Biochemist: The target is the acetoin utilization protein AcuB from Bacillus subtilis: MIVEQIMKRDVITLTKTDTLETAICKLKEFHIRHLPVVDEERHVIGMITDRDMKQASPSIFEENKRSLFLTRSVDSIMKKDVVCAHPLDFVEEISAVFYEHGIGCLPVVHHQKLIGILTKTDLLRTFVKLTGADQPGSQIEIKVNDITKSLAEISSLCQDLQVKILSVLVYPHDDPGVKVLVFRVKTMNPLPFLQALQRNGHHVVWPSEQRDLL

The starting minibinder is: MKGLSLKERREFMRKKFKEKVDMSEAGGTIFLVAKPGVSQAEELKVLAAVAKEFGDQYNILYNPDPN

In silico complex, binder last:
């Protein structure tokens, strides 16, 4: 999966001569927390966040200083060392950039021009979609010794029962050579599928008891 | 054989299956995302192959339809 497939293309920006009042208004109006600062050629020259503005602002008891603060240019407080992504970057590499730099937002640039933006929230939303957790469904957990044979048999059962798979997670079990398959299937009534799995000798570990399923 | 690293083995498998799935890795999890026009049975065969090779070192997540 690459950055351009998940980035937001409609990026709200500032120029360096915009006031901090303008920055606050845009953060509020568009319900965003990050604003790239761009020049006339749409090069990214800085970044400003709601957090940066709160840290730089005067206290509530200093109202006259707050009015002057709002008239300052964005250039005066913006971060100038902006880490950016490329539209063809892999999502795995971008996840590492967020972690290593402790940042919440990456402008996406091509030939130094801003073409998109990617946030930690956008990345989390992508992983939620990849698991199918954003869709109604049922979770089924199976222990397997021979993953190739088990997946072939389960694939056939899904086809026969018209069960739509939303995701499959595979992770190792403590027992050597044993793996756990976690299926998310697009049905709120998994019972026919569970019964077929059990009749075909599959070790269903969750849901745990037949009685609890009735 | 050369004694390839985990990263080199992942790149080999990614290239081998690139016409069937989009393969990536983050945080100790391998992601397999379906491509249009590939059957679910073929993609589950790729999942089985990846899990056999990497299932002791990585969690593996397969998504047949990202939309």
């Amino acid at each position: 999966m690459i950055v351009e497939q998940i980035m937001k293309r409609d990026v709200i920006t500032l120029t360096k001569t915009d006031t901090l009042e303008t920055a606050i208004c845009k953060l509020k109006e568009f319900h965003i927390r990050h604003l790239p600062v761009v020049d006339e050629e749409r090069h990214v020259i800085g970044m400003i966040t709601d957090r940066d503005m709160k840290q730089a602002s005067p206290s509530i008891f200093e109202e006259n200083k707050r009015s002057l603060f709002l008239t300052r240019s964005v250039d005066s407080i913006m971060k100038k060392d902006v880490v950016c992504a490329h539209p063809l970057d892999f999502v795995e590499e971008i996840s590492a950039v967020f972690y290593e730099h402790g940042i919440g937002c990456l402008p996406v640039v091509h030939h130094q021009k801003l073409i998109g933006i990617l946030t930690k929230t956008d990345l989390l939303r992508t992983f939620v979609k990849l698991t199918g957790a954003d869709q109604p469904g049922s979770q089924i957990e199976i222990k397997v010794n021979d993953i190739t044979k088990s997946l072939a048999e389960i694939s056939s059962l899904c086809q026969d029962l018209q069960v739509k798979i939303l995701s499959v997670l595979v992770y190792p079990h403590d027992d050597p050579g044993v793996k756990v398959l976690v299926f998310r299937v697009k049905t709120m009534n998994p019972l026919p599928f569970l019964q077929a799995l059990q009749r075909n000798g599959h070790h269903v570990v969750w849901p745990s008891e037949q009685r609890d399923l009735l | 054989m050369k004694g390839l690293s985990l990263k080199e083995r992942r790149e080999f498998m990614r290239k081998k299956f690139k016409e069937k799935v989009d393969m990536s890795e983050a945080g100790g999890t391998i992601f397999l995302v379906a491509k249009p026009g590939v059957s679910q049975a073929e993609e589950l065969k790729v999942l089985a192959a990846v899990a056999k090779e990497f299932g002791d070192q990585y969690n593996i997540l397969y998504n047949p339809d990202p939309n």

Structural biologist: All structures and binding effects here are computed, not measured, and may be mistaken.

Biochemist: What happens with the binder mutations Glu25Val, Gly27Leu and Tyr62Leu?

Structural biologist: Of the three original residues, only Tyr62 steadily touches the target, pairing backbones with its Val168 and resting against it. The variant ranks level with the start, which remains the incumbent. Leu62 keeps both interactions, suggesting the ring is dispensable. Val25 pairs with target Glu92 and Leu27 meets target Phe127, without net benefit.

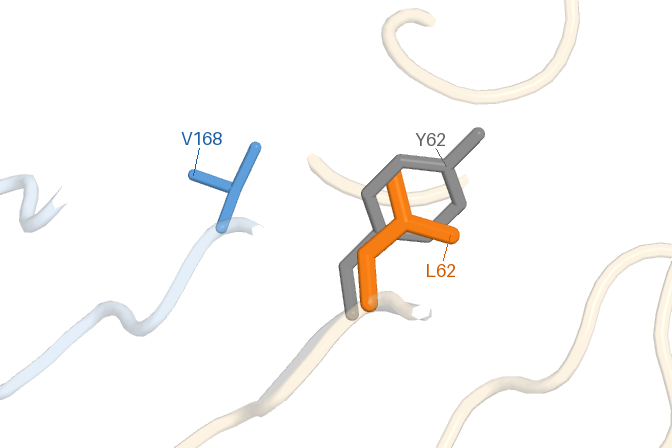
Tyr62Leu beside target Val168, with the old side chain gray, the new one orange and target residues blue. In every panel, a dashed line is a polar contact in that particular model; the discussion ignores those that don't recur across predictions.

Biochemist: And Phe31Asn, Gln40Met, Tyr62Gln and Asn63Phe?

Structural biologist: Phe31 lies against target Phe127 and Leu130, Gln40 grazes target Ile165, Tyr62 pairs with target Val168, and Asn63 hydrogen-bonds to Leu130's backbone. This set ranks far lower. No reliable binding arrangement emerges; replacing two aromatic strand residues with polar ones may cost hydrophobic packing.

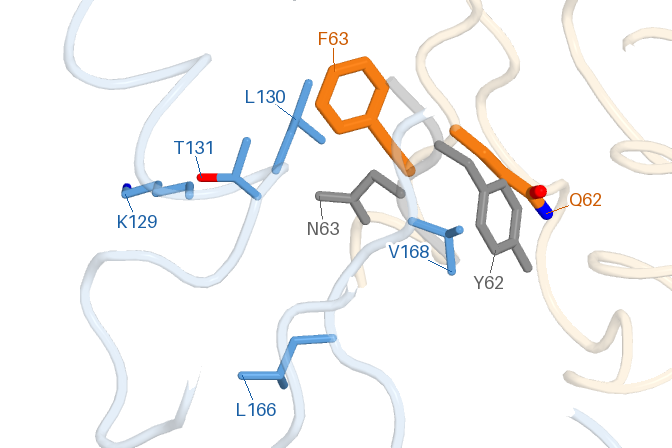
Asn63Phe and Tyr62Gln with target Lys129, Leu130, Thr131, Leu166 and Val168.

Biochemist: What about Asp22Trp, Ala48Trp, Ile60Met and Pro64Ile?

Structural biologist: Asp22 has no stable partner. Helical Ala48 touches target Thr148, Ile60 pairs backbones with target Val170, and Pro64 sits against target Ile165 and Leu166. The ranking hardly moves. Trp48 reaches target Ala152, Met60 adds packing on Val170, and Ile64 bonds to Leu166's backbone. However, the binder shifts and loses its Asp56 salt bridge to target Lys179, so gains and losses may cancel.

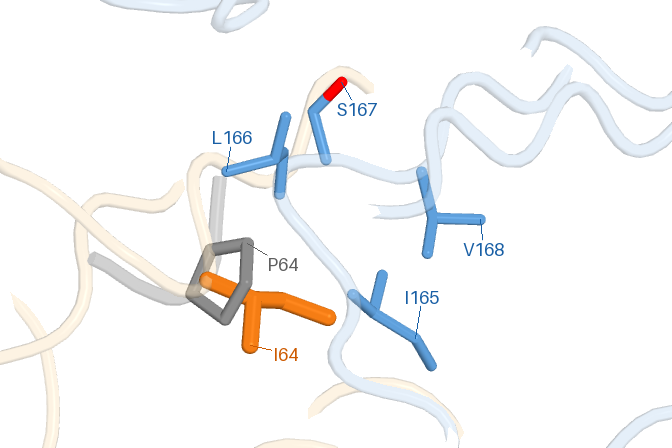
Pro64Ile with target Ile165, Leu166, Ser167 and Val168.

Biochemist: How do Arg9Lys, Glu25Ser and Asn59Val fare?

Structural biologist: Arg9 and Glu25 lack lasting contacts, while strand residue Asn59 skims the target from Leu169 to Pro172. The variant underperforms in silico. Ser25 hydrogen-bonds to target Glu92, Val59 stays peripheral, and binder Leu44 leaves target Ser155. That loss might matter, but no single mutation can be blamed.

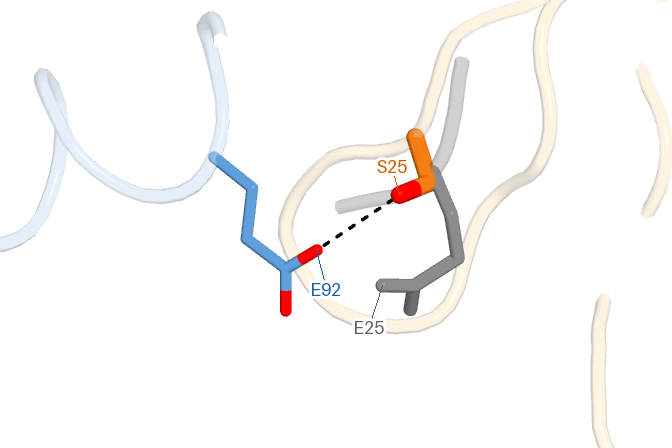
Glu25Ser beside target Glu92.

Biochemist: Suppose Glu25Val, Gly27Leu and Tyr62Leu come with Gln57Asp?

Structural biologist: Helical Gln57 has no regular partner, so again only Tyr62 engages the target, at Val168. This combination ranks slightly higher and becomes the incumbent, carrying all four mutations forward. The trio makes the same contacts as before, and binder Gln40 now hydrogen-bonds to the target backbone at Val163 and Ile165. Gln57Asp alone separates this from the first variant, yet Asp57 holds no contact, so its small effect is presumably indirect.

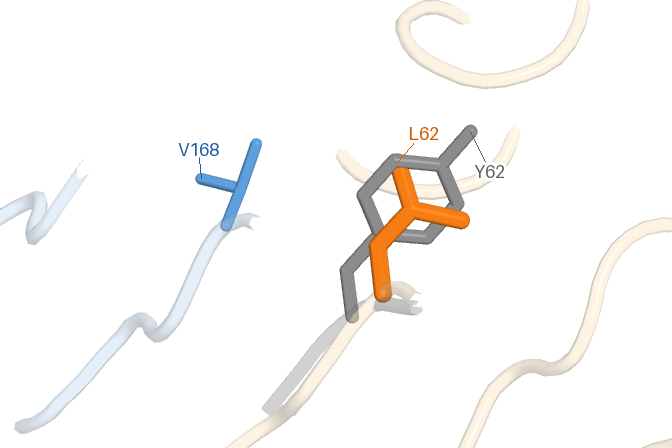
Tyr62Leu next to target Val168.

Biochemist: What does Met23Tyr do alone?

Structural biologist: Met23, on the binder's first strand, brushes target Met1. The result is roughly a tie, and the incumbent stays. Tyr23 pairs backbones with Met1, perhaps offset by lost packing on target Leu166 and Val168.

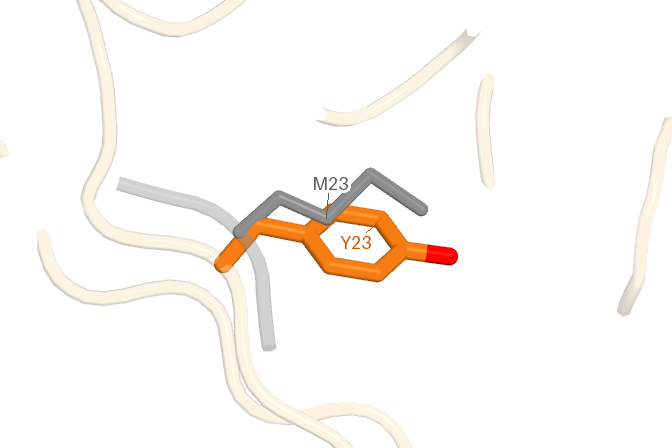
A close-up of the binder's Met23Tyr.

Biochemist: And Ala48Asp, Asp56Gln, Asn59Tyr and Asn63Val?

Structural biologist: In the incumbent, Ala48 touches target Leu151, Asp56 pairs with target Lys179, Asn59 meets target Tyr171, and Asn63 bonds to the target backbone at Lys129 and Leu130. The variant ranks lower. Asp48 hydrogen-bonds to target Thr148 and Tyr59 spreads over target Leu169, Tyr171 and Pro172, but the salt bridge and Asn63's bonds disappear. Those losses, or a charge beside Leu151, could be responsible.

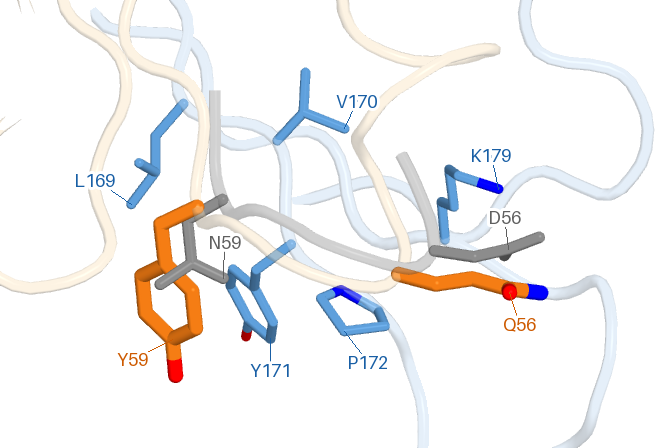
Asn59Tyr and Asp56Gln with target Leu169 through Pro172 and Lys179.

Biochemist: What about Asn63Asp by itself?

Structural biologist: That removes the loop amide bonding to target Lys129 and Leu130. The ranking is essentially unchanged, so Asn63 stays. Asp63 rests on target Thr131 instead, which suggests those hydrogen bonds are not essential.

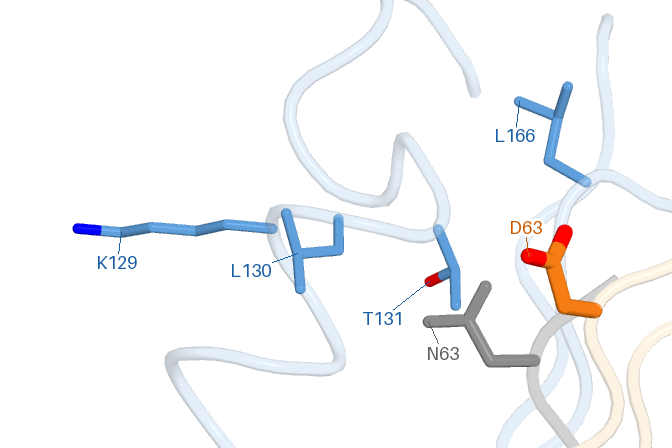
Asn63Asp among target Lys129, Leu130, Thr131 and Leu166.

Biochemist: How about Leu44Ser, Asn59Met and Leu62Arg?

Structural biologist: Helical Leu44 leans on target Ser155 and Ile165, Asn59 on target Tyr171, and Leu62 on target Val168. The variant underperforms badly in silico, with no dependable placement on the target. Shrinking one leucine and swapping the other for a charged residue plausibly disrupts a hydrophobic patch.

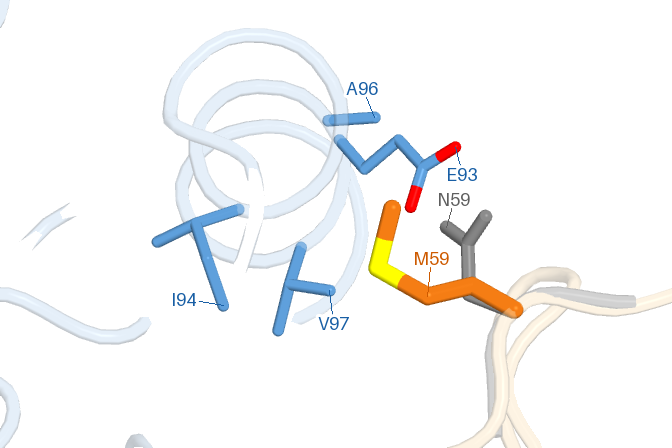
Asn59Met with target Glu93, Ile94, Ala96 and Val97, the old binder superimposed on the new pose.

Biochemist: And Ala26Leu, Ala49Glu, Gly55Pro and Ile60His?

Structural biologist: Ala26 contacts target Phe127, Ala49 has no consistent partner, Gly55 lightly touches target Pro172 and Lys179, and Ile60 pairs with target Val170. This ranks far below the incumbent, and its docking is too uncertain to assign contacts. Proline may distort the helix, or histidine may suit the nonpolar surroundings of Val170 poorly.

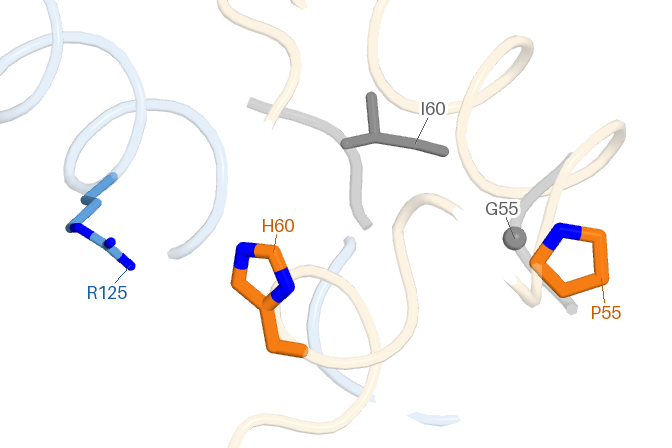
Ile60His and Gly55Pro with target Arg125, the old binder overlaid on the new pose.

Biochemist: What does Leu27Phe do?

Structural biologist: Leu27, in a loop, rests on target Phe127. The variant ranks about the same and is not kept. The ring additionally reaches target Leu123 and Leu124, but binder Phe31 and Leu61 lose target Leu130, possibly an even trade.

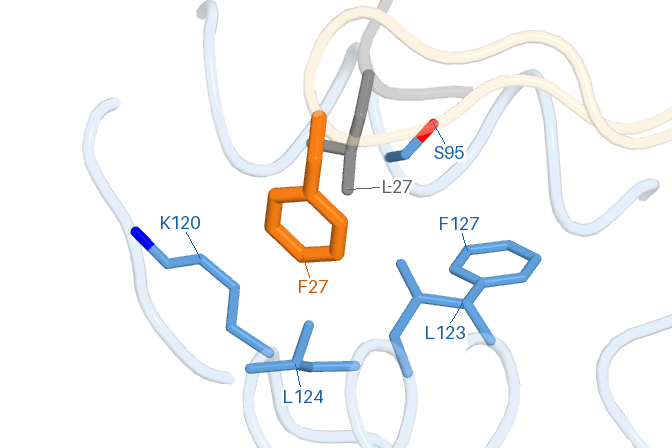
Leu27Phe with target Ser95, Lys120, Leu123, Leu124 and Phe127.

Biochemist: And Leu27Val?

Structural biologist: This shortens the same side chain lying against target Phe127. It outperforms the incumbent in silico and replaces it. Val27 has no persistent target contact here, so the contacts don't explain the gain.

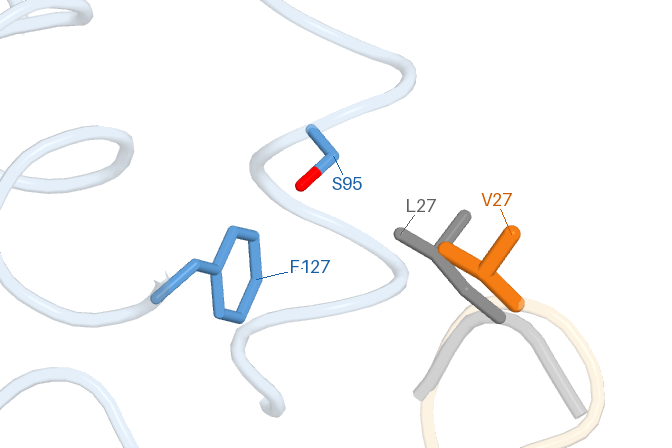
Leu27Val with target Ser95 and Phe127.

Biochemist: How does Leu61Tyr fare?

Structural biologist: Leu61, on the binder's third strand, touches target Leu130, Thr131 and Leu169. There is little difference in rank, leaving the incumbent in place. Tyr61 exchanges Leu130 for target Ser167, apparently to no advantage.

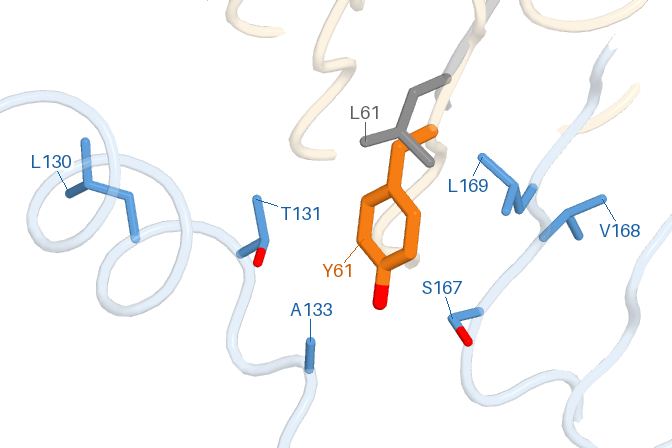
Leu61Tyr with target residues including Leu130, Thr131, Ser167 and Leu169.

Biochemist: What about Ala26Arg, Asn59Tyr and Leu61Trp?

Structural biologist: Ala26 now grazes target Glu92, Asn59 skims target Leu169 through Pro172, and Leu61 touches target Leu130, Thr131 and Leu169. The variant ranks higher and becomes the incumbent. Arg26 finds no stable partner, but Tyr59 lies against target Lys120, Leu124, Tyr171 and Pro172, while Trp61 covers target Phe127, Val128, Thr131 and Leu169. Both rings probably help by bridging the target's helix and strand. Still, none of the three mutations is isolated, and Tyr59 also appears in a lower-ranking variant.

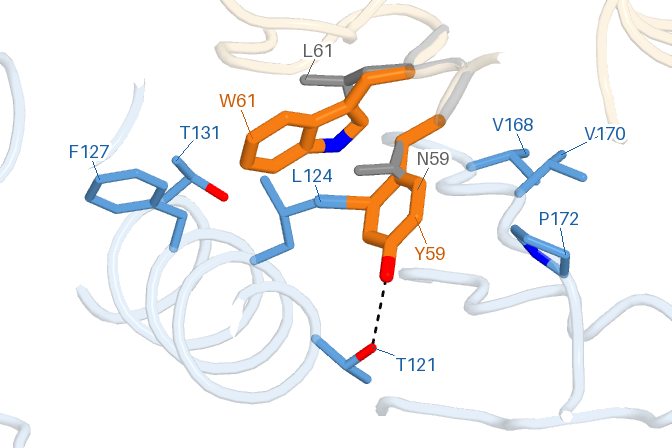
Asn59Tyr and Leu61Trp with target residues including Leu124, Phe127, Thr131 and Pro172, the old binder superimposed on the new pose.

Biochemist: Which design is best overall?

Structural biologist: That one, which ranks far higher than the start. It carries Glu25Val, Ala26Arg, Gly27Val, Gln57Asp, Asn59Tyr, Leu61Trp and Tyr62Leu: MKGLSLKERREFMRKKFKEKVDMSVRVGTIFLVAKPGVSQAEELKVLAAVAKEFGDDYYIWLNPDPN

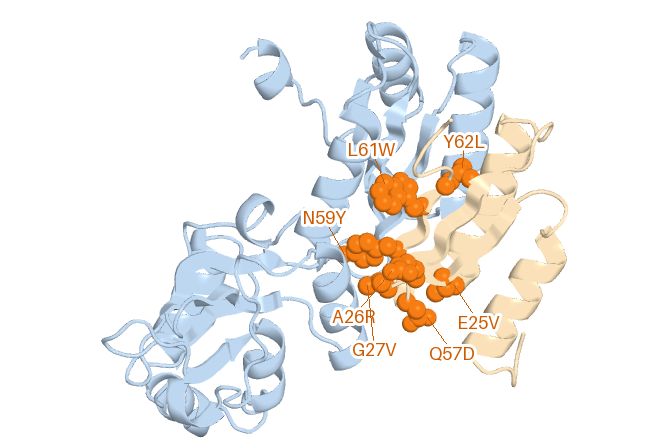
The whole final complex, with the target pale blue, the binder pale orange and side chains differing from the start as orange spheres.

Biochemist: So what does this target want from a binder?

Structural biologist: The predictions favor a binder strand whose positions 60 and 62 pair backbones with target Val170 and Val168 and carry hydrophobic side chains such as isoleucine and leucine. Alternating with them, large aromatics at 59 and 61 reach the target helix bearing Leu124 and Phe127.

Alongside, the binder helix presents nonpolar Leu44, Leu47, Ala48 and Ala51 to a target surface including Ile147, Leu151 and Ile165. Polar contacts flank that patch: binder Gln40 bonds to the target backbone, and binder Asp56 complements target Lys179. At binder position 27, valine is favored over leucine, while phenylalanine offers no advantage.

The predictions disfavor combinations that put polar or charged residues at binder positions 31, 44, 60 or 62, or proline at 55, although those mutations come in groups and their individual costs remain uncertain.